The starting design is a 113-residue nanobody directed at a bacterial protein of the mechanosensitive ion channel family.

Target sequence: MNPKYGHEVAQAMEDRTEQRDAVIRKAVEETLHPAKIREVRVRESEDHYGDPIYRVDIVLGRDDEKLDTQKAINLWDAVMESLEREGFEVRFPIFTFMTPSEAENEAA

Starting nanobody: DVQLQASGGGSVQAGGSLRLSCVASQNVSRFKLLGWYRQVPGSQRERVALIIDGIINYAGSVEGRFTISRDNAKNSIYLQMNNLKPEDSAVYYCRAFRVRDYWGQGTQVTVSS

The predicted pose of the binder on its target:
């Protein structure tokens, strides 16, 4: 493989992943409005059967940010529908909410 | 591939009851999302009742009146609808997701006042 073409393909795949993550972030922010969201982190993973999932860590805007649990129920539909609409692979999302303090403690 | 067959819709007077059934062509025990949605023409499809990773949730408008259940031995999910109201009239769709999304063909529910 020509190294130049290999680099361009790798960059395009990274850009696509960033676009996917932006789609998920937008869906999360719109669904949870007016709750403030600092960051949305997305990882590809598998469940214990080996089925593909997305692990979606949602960092709230404040340690005391209030989350409307009735709105949070809609996250699955919002994220899965947005991924499908934008042409990305749909996987079951597993959501984990964390405060900013919790997210900083997780960092190496 | 998974096929979902919805049934049990019909016409009923307000205050009445219906039970919807959805039979899957495969075992439903591994599905992460199972449930029922409904749609009135001209509107977006809306969530009615879901089993998400074993946890049941309902739309507020149906909570206390509708009950979702699963029978893994029959590869089926059910929606028991009690105290039906005219605003419950819609086409009801079952949904199942494991690695991709599957939808039933829909069953019409019509509630007369």
């Amino acid at each position: 493989m020509n190294p130049k073409y290999g680099h361009e393909v790798a960059q395009a795949m990274e850009d696509r992943t960033e676009q996917r993550d932006a789609v998920i972030r937008k869906a999360v922010e719109e669904t949870l409005h007016p709750a403030k969201i600092r960051e949305v982190r997305v990882r590809e993973s598998e469940d214990h059967y080996g089925d593909p999932i997305y692990r979606v860590d949602i960092v709230l805007g404040r340690d005391d940010e209030k989350l409307d649990t009735q709105k949070a129920i809609n996250l699955w539909d919002a994220v899965m529908e947005s991924l499908e609409r934008e042409g990305f692979e749909v996987r079951f999302p597993i959501f984990t909410f964390m405060t900013p303090s919790e997210a900083e403690n997780e960092a190496a | 591939d998974v096929q979902l067959q919805a049934s049990g819709g019909g016409s009923v007077q307000a205050g009445g009851s219906l039970r919807l059934s959805c039979v899957a062509s495969q075992n439903v025990s591994r599905f992460k999302l199972l449930g029922w949605y409904r749609q009135v023409p001209g509107s977006q499809r809306e969530r009615v009742a879901l089993i998400i990773d074993g946890i049941i949730n309902y739309a507020g408008s149906v909570e206390g009146r509708f009950t979702i259940s699963r029978d893994n031995a029959k590869n089926s999910i059910y929606l028991q609808m009690n105290n039906l109201k005219p605003e419950d009239s819609a086409v009801y769709y079952c949904r199942a997701f494991r690695v991709r999304d599957y939808w039933g063909q829909g069953t019409q529910v019509t509630v007369s006042s």

Every structure and change in binding described here is predicted, not measured. Numbering is sequential along each chain and follows no antibody scheme.

The nanobody sits on a surface of mixed acidic and hydrophobic character. Its Arg30, Lys32, Arg95 and Arg98 form salt bridges with the target's aspartates at 47, 51 and 77. In CDR2, Ile52 lies against target Trp76 and Phe92, while Phe97 in CDR3 covers a patch that includes target Met80 and Phe92. All mutations are in the nanobody.

## Candidate 1

Asn57Trp replaces a small polar CDR2 residue resting on target Ile73. The candidate ranks better and becomes the running best. Trp57 meets the same isoleucine, and its broad ring probably covers that hydrophobic side chain more fully. Meanwhile, binder Arg47 gains a salt bridge to target Asp77, and binder Tyr37 loses its hydrogen bond there.

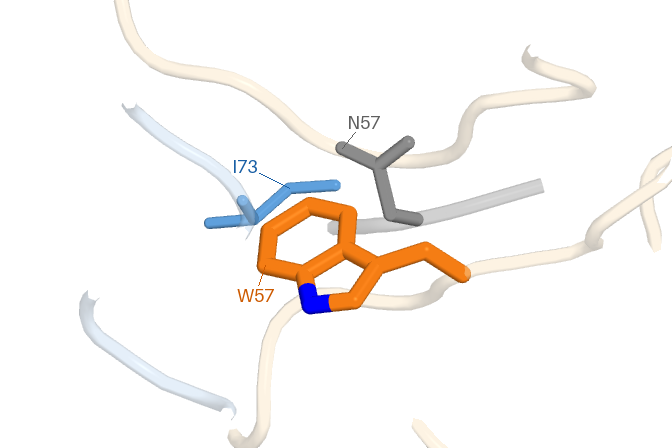
Asn57Trp beside target Ile73, with the old side chain gray, the new one orange and the target's residues blue. Only one of the repeated predictions is pictured each time, with dashes for its possible hydrogen bonds; a bond that most other predictions lack is treated as absent in the text.

## Candidate 2

Arg30Gly, Phe97Gly and Val99Gly remove three side chains, which touch target Tyr49 and Asp51, Met80 and Phe92, and Asp51, respectively. The result ranks far worse and is dropped. It cannot be placed reliably on the target. Lost packing and more flexible loops are both plausible causes.

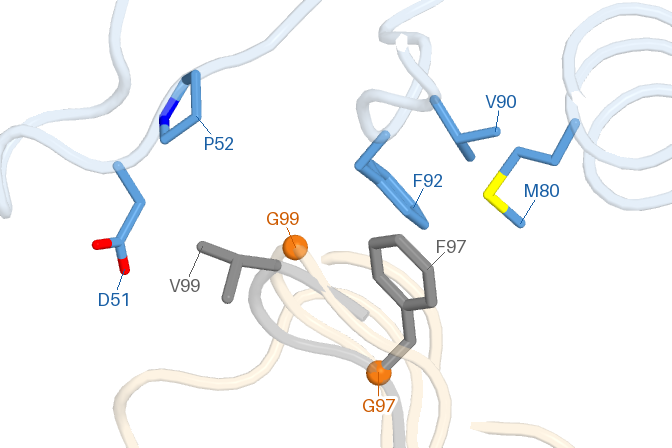
Val99Gly and Phe97Gly, overlaid on the earlier design's pose, near target Asp51, Met80 and Phe92.

## Candidate 3

Arg30Gly alone removes the CDR1 arginine that leans on target Tyr49 and pairs with Asp51. The ranking hardly moves, and the running best stays. Glycine only grazes those residues, so the salt bridge seems dispensable. This points to the CDR3 glycines, or the combination, as the trouble in candidate 2.

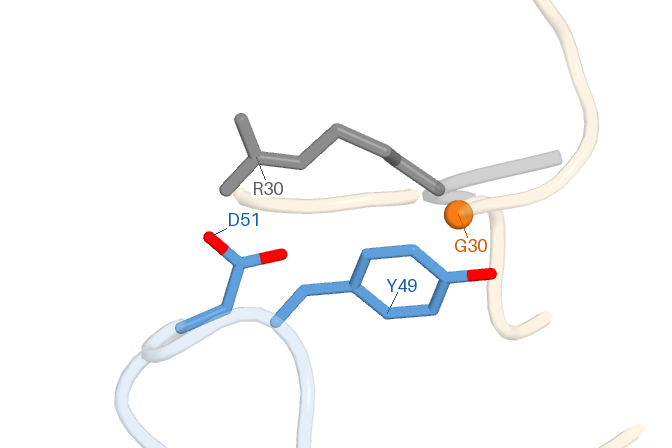
Arg30Gly with target Tyr49 and Asp51.

## Candidate 4

Lys32Arg, Ile52Ala and Val99Tyr change one residue in each CDR. Lys32 touches target Phe92, Ile52 touches target Trp76 and Phe92, and Val99 meets target Asp51. Together they rank worse and are discarded. Those contacts persist, while Arg32 adds a salt bridge to target Asp47 and Tyr99 reaches target Pro52. Alanine may be too small to fill the space by the two aromatic rings, but its effect is not isolated.

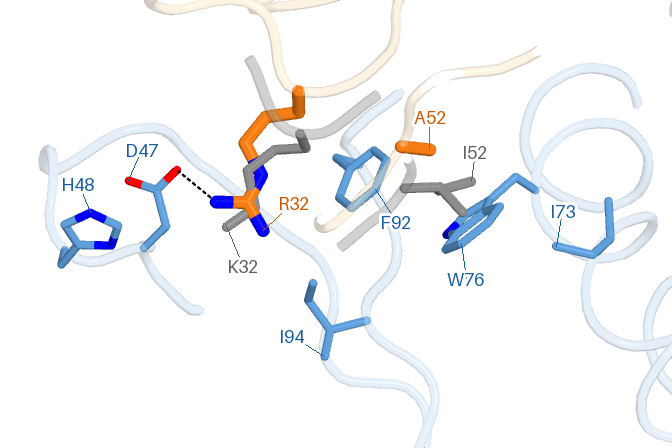
Lys32Arg and Ile52Ala near target Asp47, Trp76 and Phe92.

## Candidate 5

Leu33Ser in CDR1 joins Leu50Ile and Asp53Glu in CDR2. The leucines contact target Phe92 and Ile73, respectively, and Asp53 lies against target Phe92 and Ile94. This set ranks worse than the running best. Ser33 scarcely reaches Phe92, Ile50 stays on Ile73, and Glu53 trades Ile94 for target Trp76. Less hydrophobic cover on Phe92 is one possible reason.

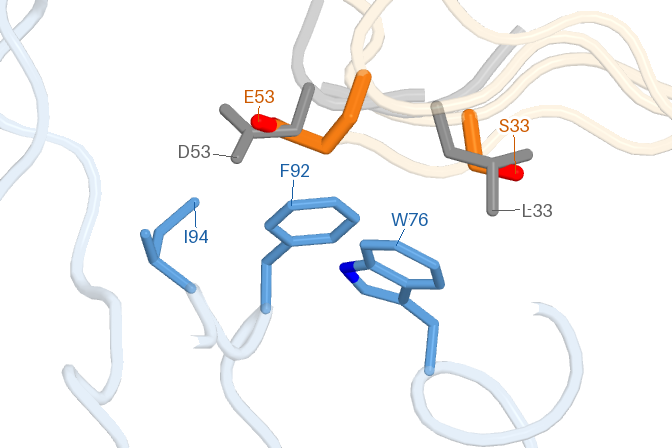
Asp53Glu and Leu33Ser with target Trp76, Phe92 and Ile94.

## Candidate 6

Ile56Ala trims a CDR2 residue that has no consistent contact with the target. It ranks about level and is not kept. Alanine finds no partner either, suggesting that this side chain matters little to the interface.

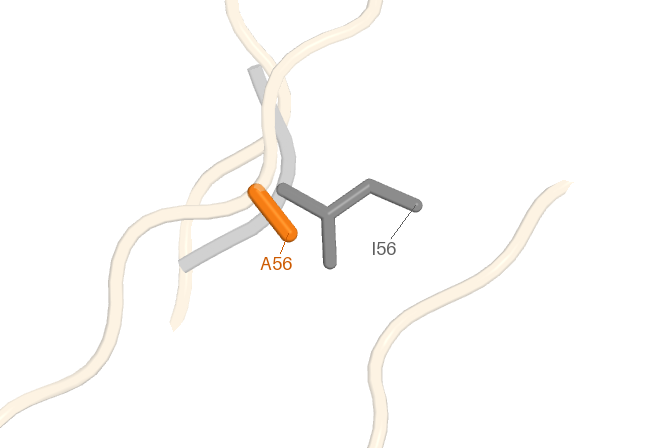
Ile56Ala, with no target residue near enough to draw.

## Candidate 7

Asp53Gln puts a longer, neutral amide in place of the carboxylate beside target Phe92 and Ile94. It ranks better, giving a new running best. Gln53 lies against target Trp76 and Ile94 and hydrogen-bonds to both Trp76 and the backbone of target Phe95. The gain probably reflects an amide's ability to donate as well as accept hydrogen bonds, without holding a charge against hydrophobic groups.

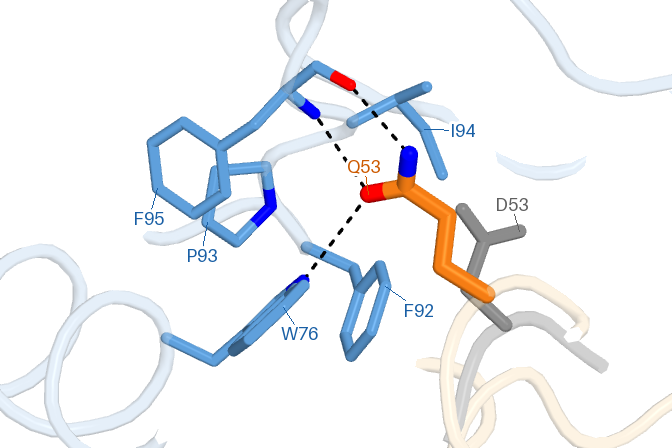
Asp53Gln among target Trp76, Phe92, Ile94 and Phe95.

## Candidate 8

Arg30Tyr, Leu50Ile and Trp57Tyr come together. Arg30 contacts target Tyr49 and Asp51, Leu50 and Trp57 share target Ile73, and Trp57 also reaches target Gln70. The trio ranks worse and is set aside. Tyr30 and Ile50 make no lasting contact, Tyr57 keeps only Ile73, and binder Gln53 loses its hold on target Trp76. Thinner packing around Ile73 may unsettle CDR2, though no single mutation can be blamed.

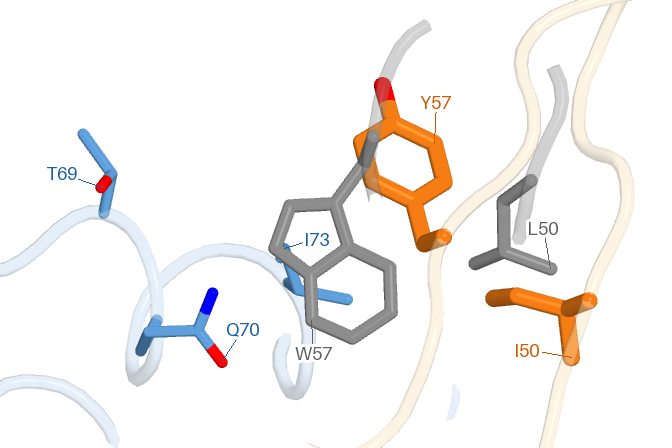
Trp57Tyr and Leu50Ile near target Thr69, Gln70 and Ile73.

## Candidate 9

Val99Ile adds one carbon to the CDR3 residue next to target Asp51. The ranking is essentially unchanged, so valine stays. Isoleucine touches the same aspartate, which presumably offers little to extra hydrocarbon.

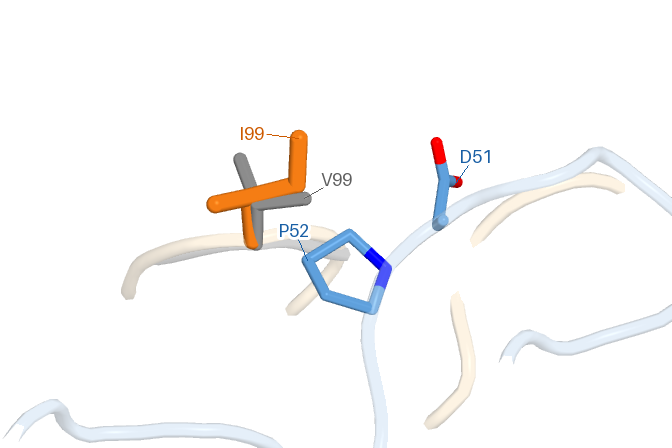
Val99Ile beside target Asp51 and Pro52.

## Candidate 10

Arg30Leu places an uncharged side chain where arginine meets target Tyr49 and Asp51. It ranks alongside the running best without replacing it. Leucine retains the tyrosine contact and gives up the salt bridge, which may be too exposed to water to contribute much.

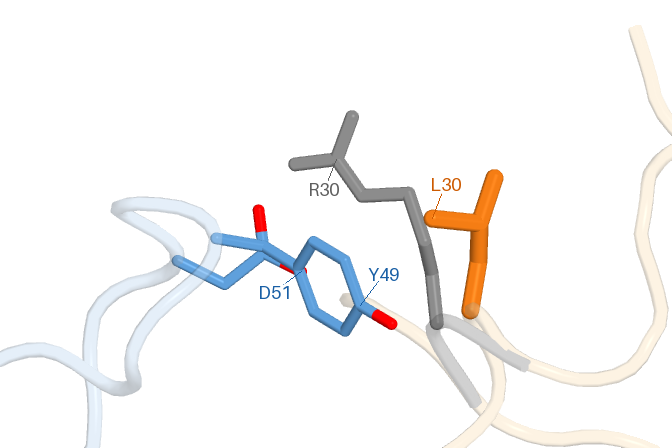
Arg30Leu with target Tyr49 and Asp51.

## Candidate 11

Gln53Arg replaces the glutamine that touches target Ile94 and hydrogen-bonds to target Trp76 and the Phe95 backbone. This mutation ranks far worse, and glutamine is retained. Arginine rests on target Phe92 and Ile94 but makes neither hydrogen bond. Although the target is acidic overall, this spot appears to suit a neutral amide over a charge of either sign.

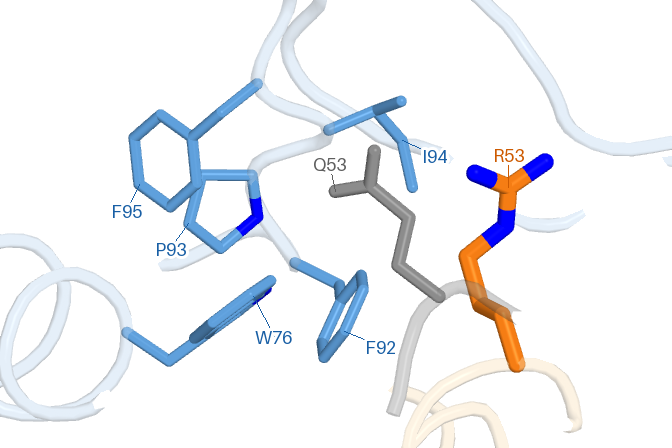
Gln53Arg among target Trp76, Phe92, Ile94 and Phe95.

## Candidate 12

Ser29Glu adds a negative charge at a CDR1 position that just brushes target Tyr49. No real shift in ranking follows, and serine stays. Glutamate's contact is equally faint, so its charge probably remains in solvent.

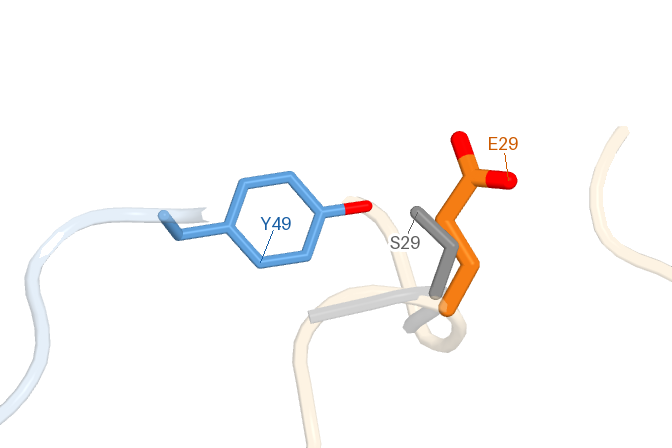
Ser29Glu near target Tyr49.

## Candidate 13

Ile52Val, Phe97Tyr and Val99Ile are conservative swaps. Ile52 sits on target Trp76 and Phe92, Phe97 on target Met80 and Phe92, and Val99 on target Asp51. The combination ranks better, and all three enter the running best. Each new residue keeps the same partners, so the contacts do not explain the gain. Val99Ile was neutral alone, which hints at the other two without separating them.

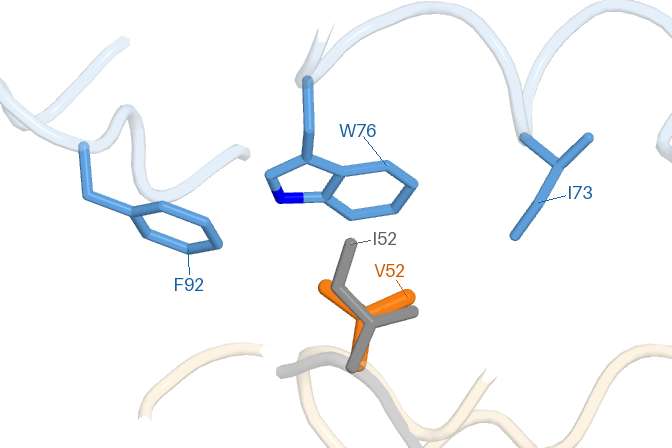
Ile52Val with target Ile73, Trp76 and Phe92.

## Candidate 14

Val52Leu, Trp57Ser and Ile99Arg alter residues touching target Trp76 and Phe92, Gln70 and Ile73, and Asp51, respectively. The candidate ranks far worse and is dropped. Leu52 extends to Ile73, Ser57 loses Gln70, and Arg99 forms a salt bridge with Asp51. Elsewhere, binder Gln53 loses its backbone hydrogen bond to target Phe95, binder Arg47 its salt bridge to target Asp77, and binder Ser29 a hydrogen bond to target Tyr49. Removing the large ring, perhaps with crowding at 52, may shift the interface at a cost the new charge pair cannot repay.

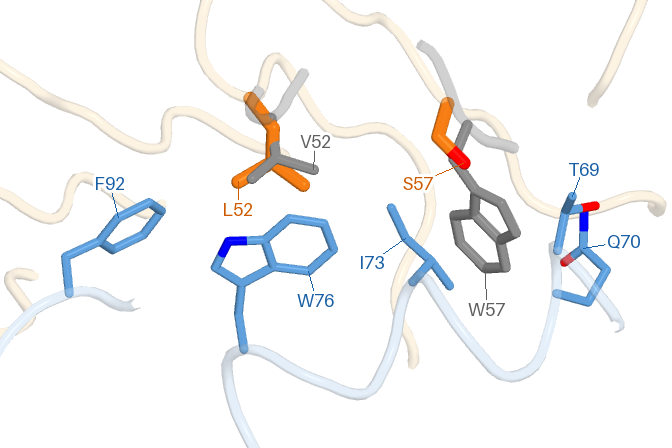
Val52Leu and Trp57Ser near target Gln70, Ile73, Trp76 and Phe92.

## Candidate 15

Tyr58Ile changes a CDR2 residue in glancing contact with target Gln70. It ranks much the same and is not adopted. Ile58 has no stable partner, and binder Trp57 also loses Gln70, suggesting that the tryptophan's value lies more with target Ile73.

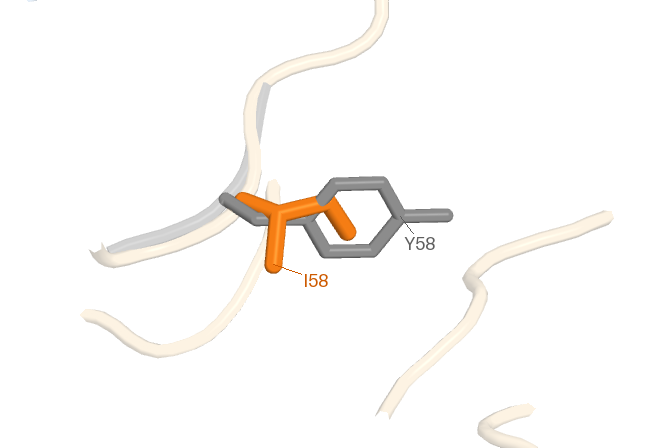
Tyr58Ile, with no target residue within drawing distance.

## Candidate 16

Ser29Trp replaces a serine that, in the running best, hydrogen-bonds to target Tyr49. The two designs rank about equally, and serine is kept. Tryptophan lies against the tyrosine instead. Either the interactions are of similar worth or neither matters much.

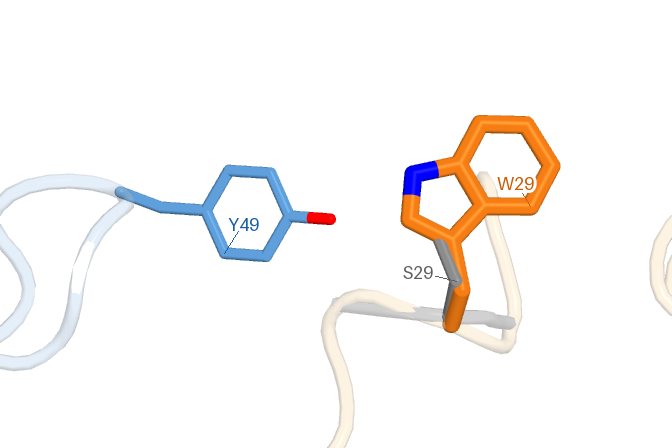
Ser29Trp beside target Tyr49.

## Candidate 17

Arg30Leu returns on the updated running best, where arginine still contacts target Tyr49 and pairs with Asp51. Again the ranking holds steady, and the mutation is not carried forward. Leucine keeps Tyr49, while binder Lys32 and Arg98 settle against target Asp47 and Asp51, respectively, perhaps compensating for the lost salt bridge.

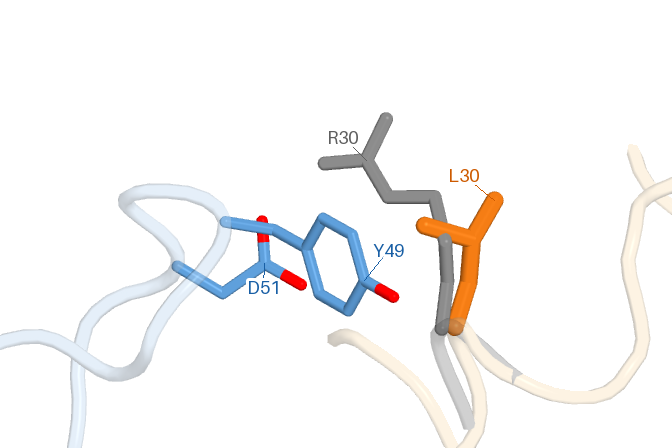
Arg30Leu next to target Tyr49 and Asp51.

## The overall best and what the target favors

Candidate 13 is the overall best and ranks far better than the start in predicted binding. It carries Ile52Val, Asp53Gln, Asn57Trp, Phe97Tyr and Val99Ile, and its interface is modelled with confidence.

Final nanobody: DVQLQASGGGSVQAGGSLRLSCVASQNVSRFKLLGWYRQVPGSQRERVALIVQGIIWYAGSVEGRFTISRDNAKNSIYLQMNNLKPEDSAVYYCRAYRIRDYWGQGTQVTVSS

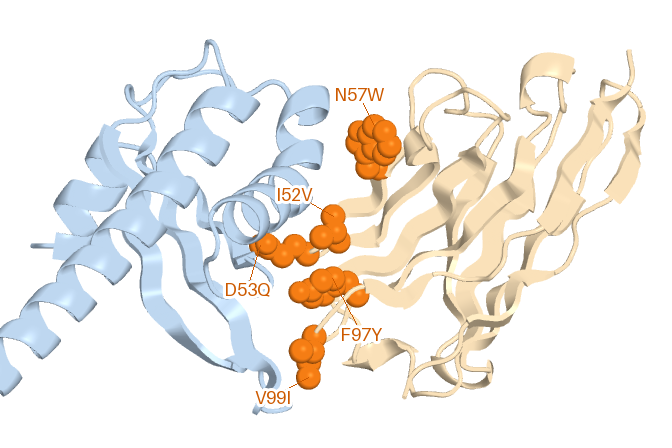
The whole final complex, with the target pale blue, the binder pale orange and side chains that differ from the start as orange spheres.

The predictions favor a binder anchored through CDR2. The clearest preferences, each supported by a single mutation, are a large aromatic at 57, tryptophan, over target Ile73, and a neutral glutamine at 53 that hydrogen-bonds to target Trp76 and the Phe95 backbone. Combined mutations give less certain support for valine at 52, leucines at 33 and 50, and an aromatic at 97, which together cover target Ile73, Trp76, Met80 and Phe92.

Around this core, binder Lys32, Arg47, Arg95 and Arg98 pair with the target's aspartates, though no candidate tests removing these charges. Binder positions 29, 30, 56 and 58 tolerate the single mutations tried, and 99 accepts valine or isoleucine.

The predictions argue against a charge at 53, especially arginine, and more tentatively against small side chains at 33, 52 or 57 and glycines at 97 and 99. They favor preserving the hydrophobic cover and the glutamine's hydrogen bonds over adding salt bridges at the edge.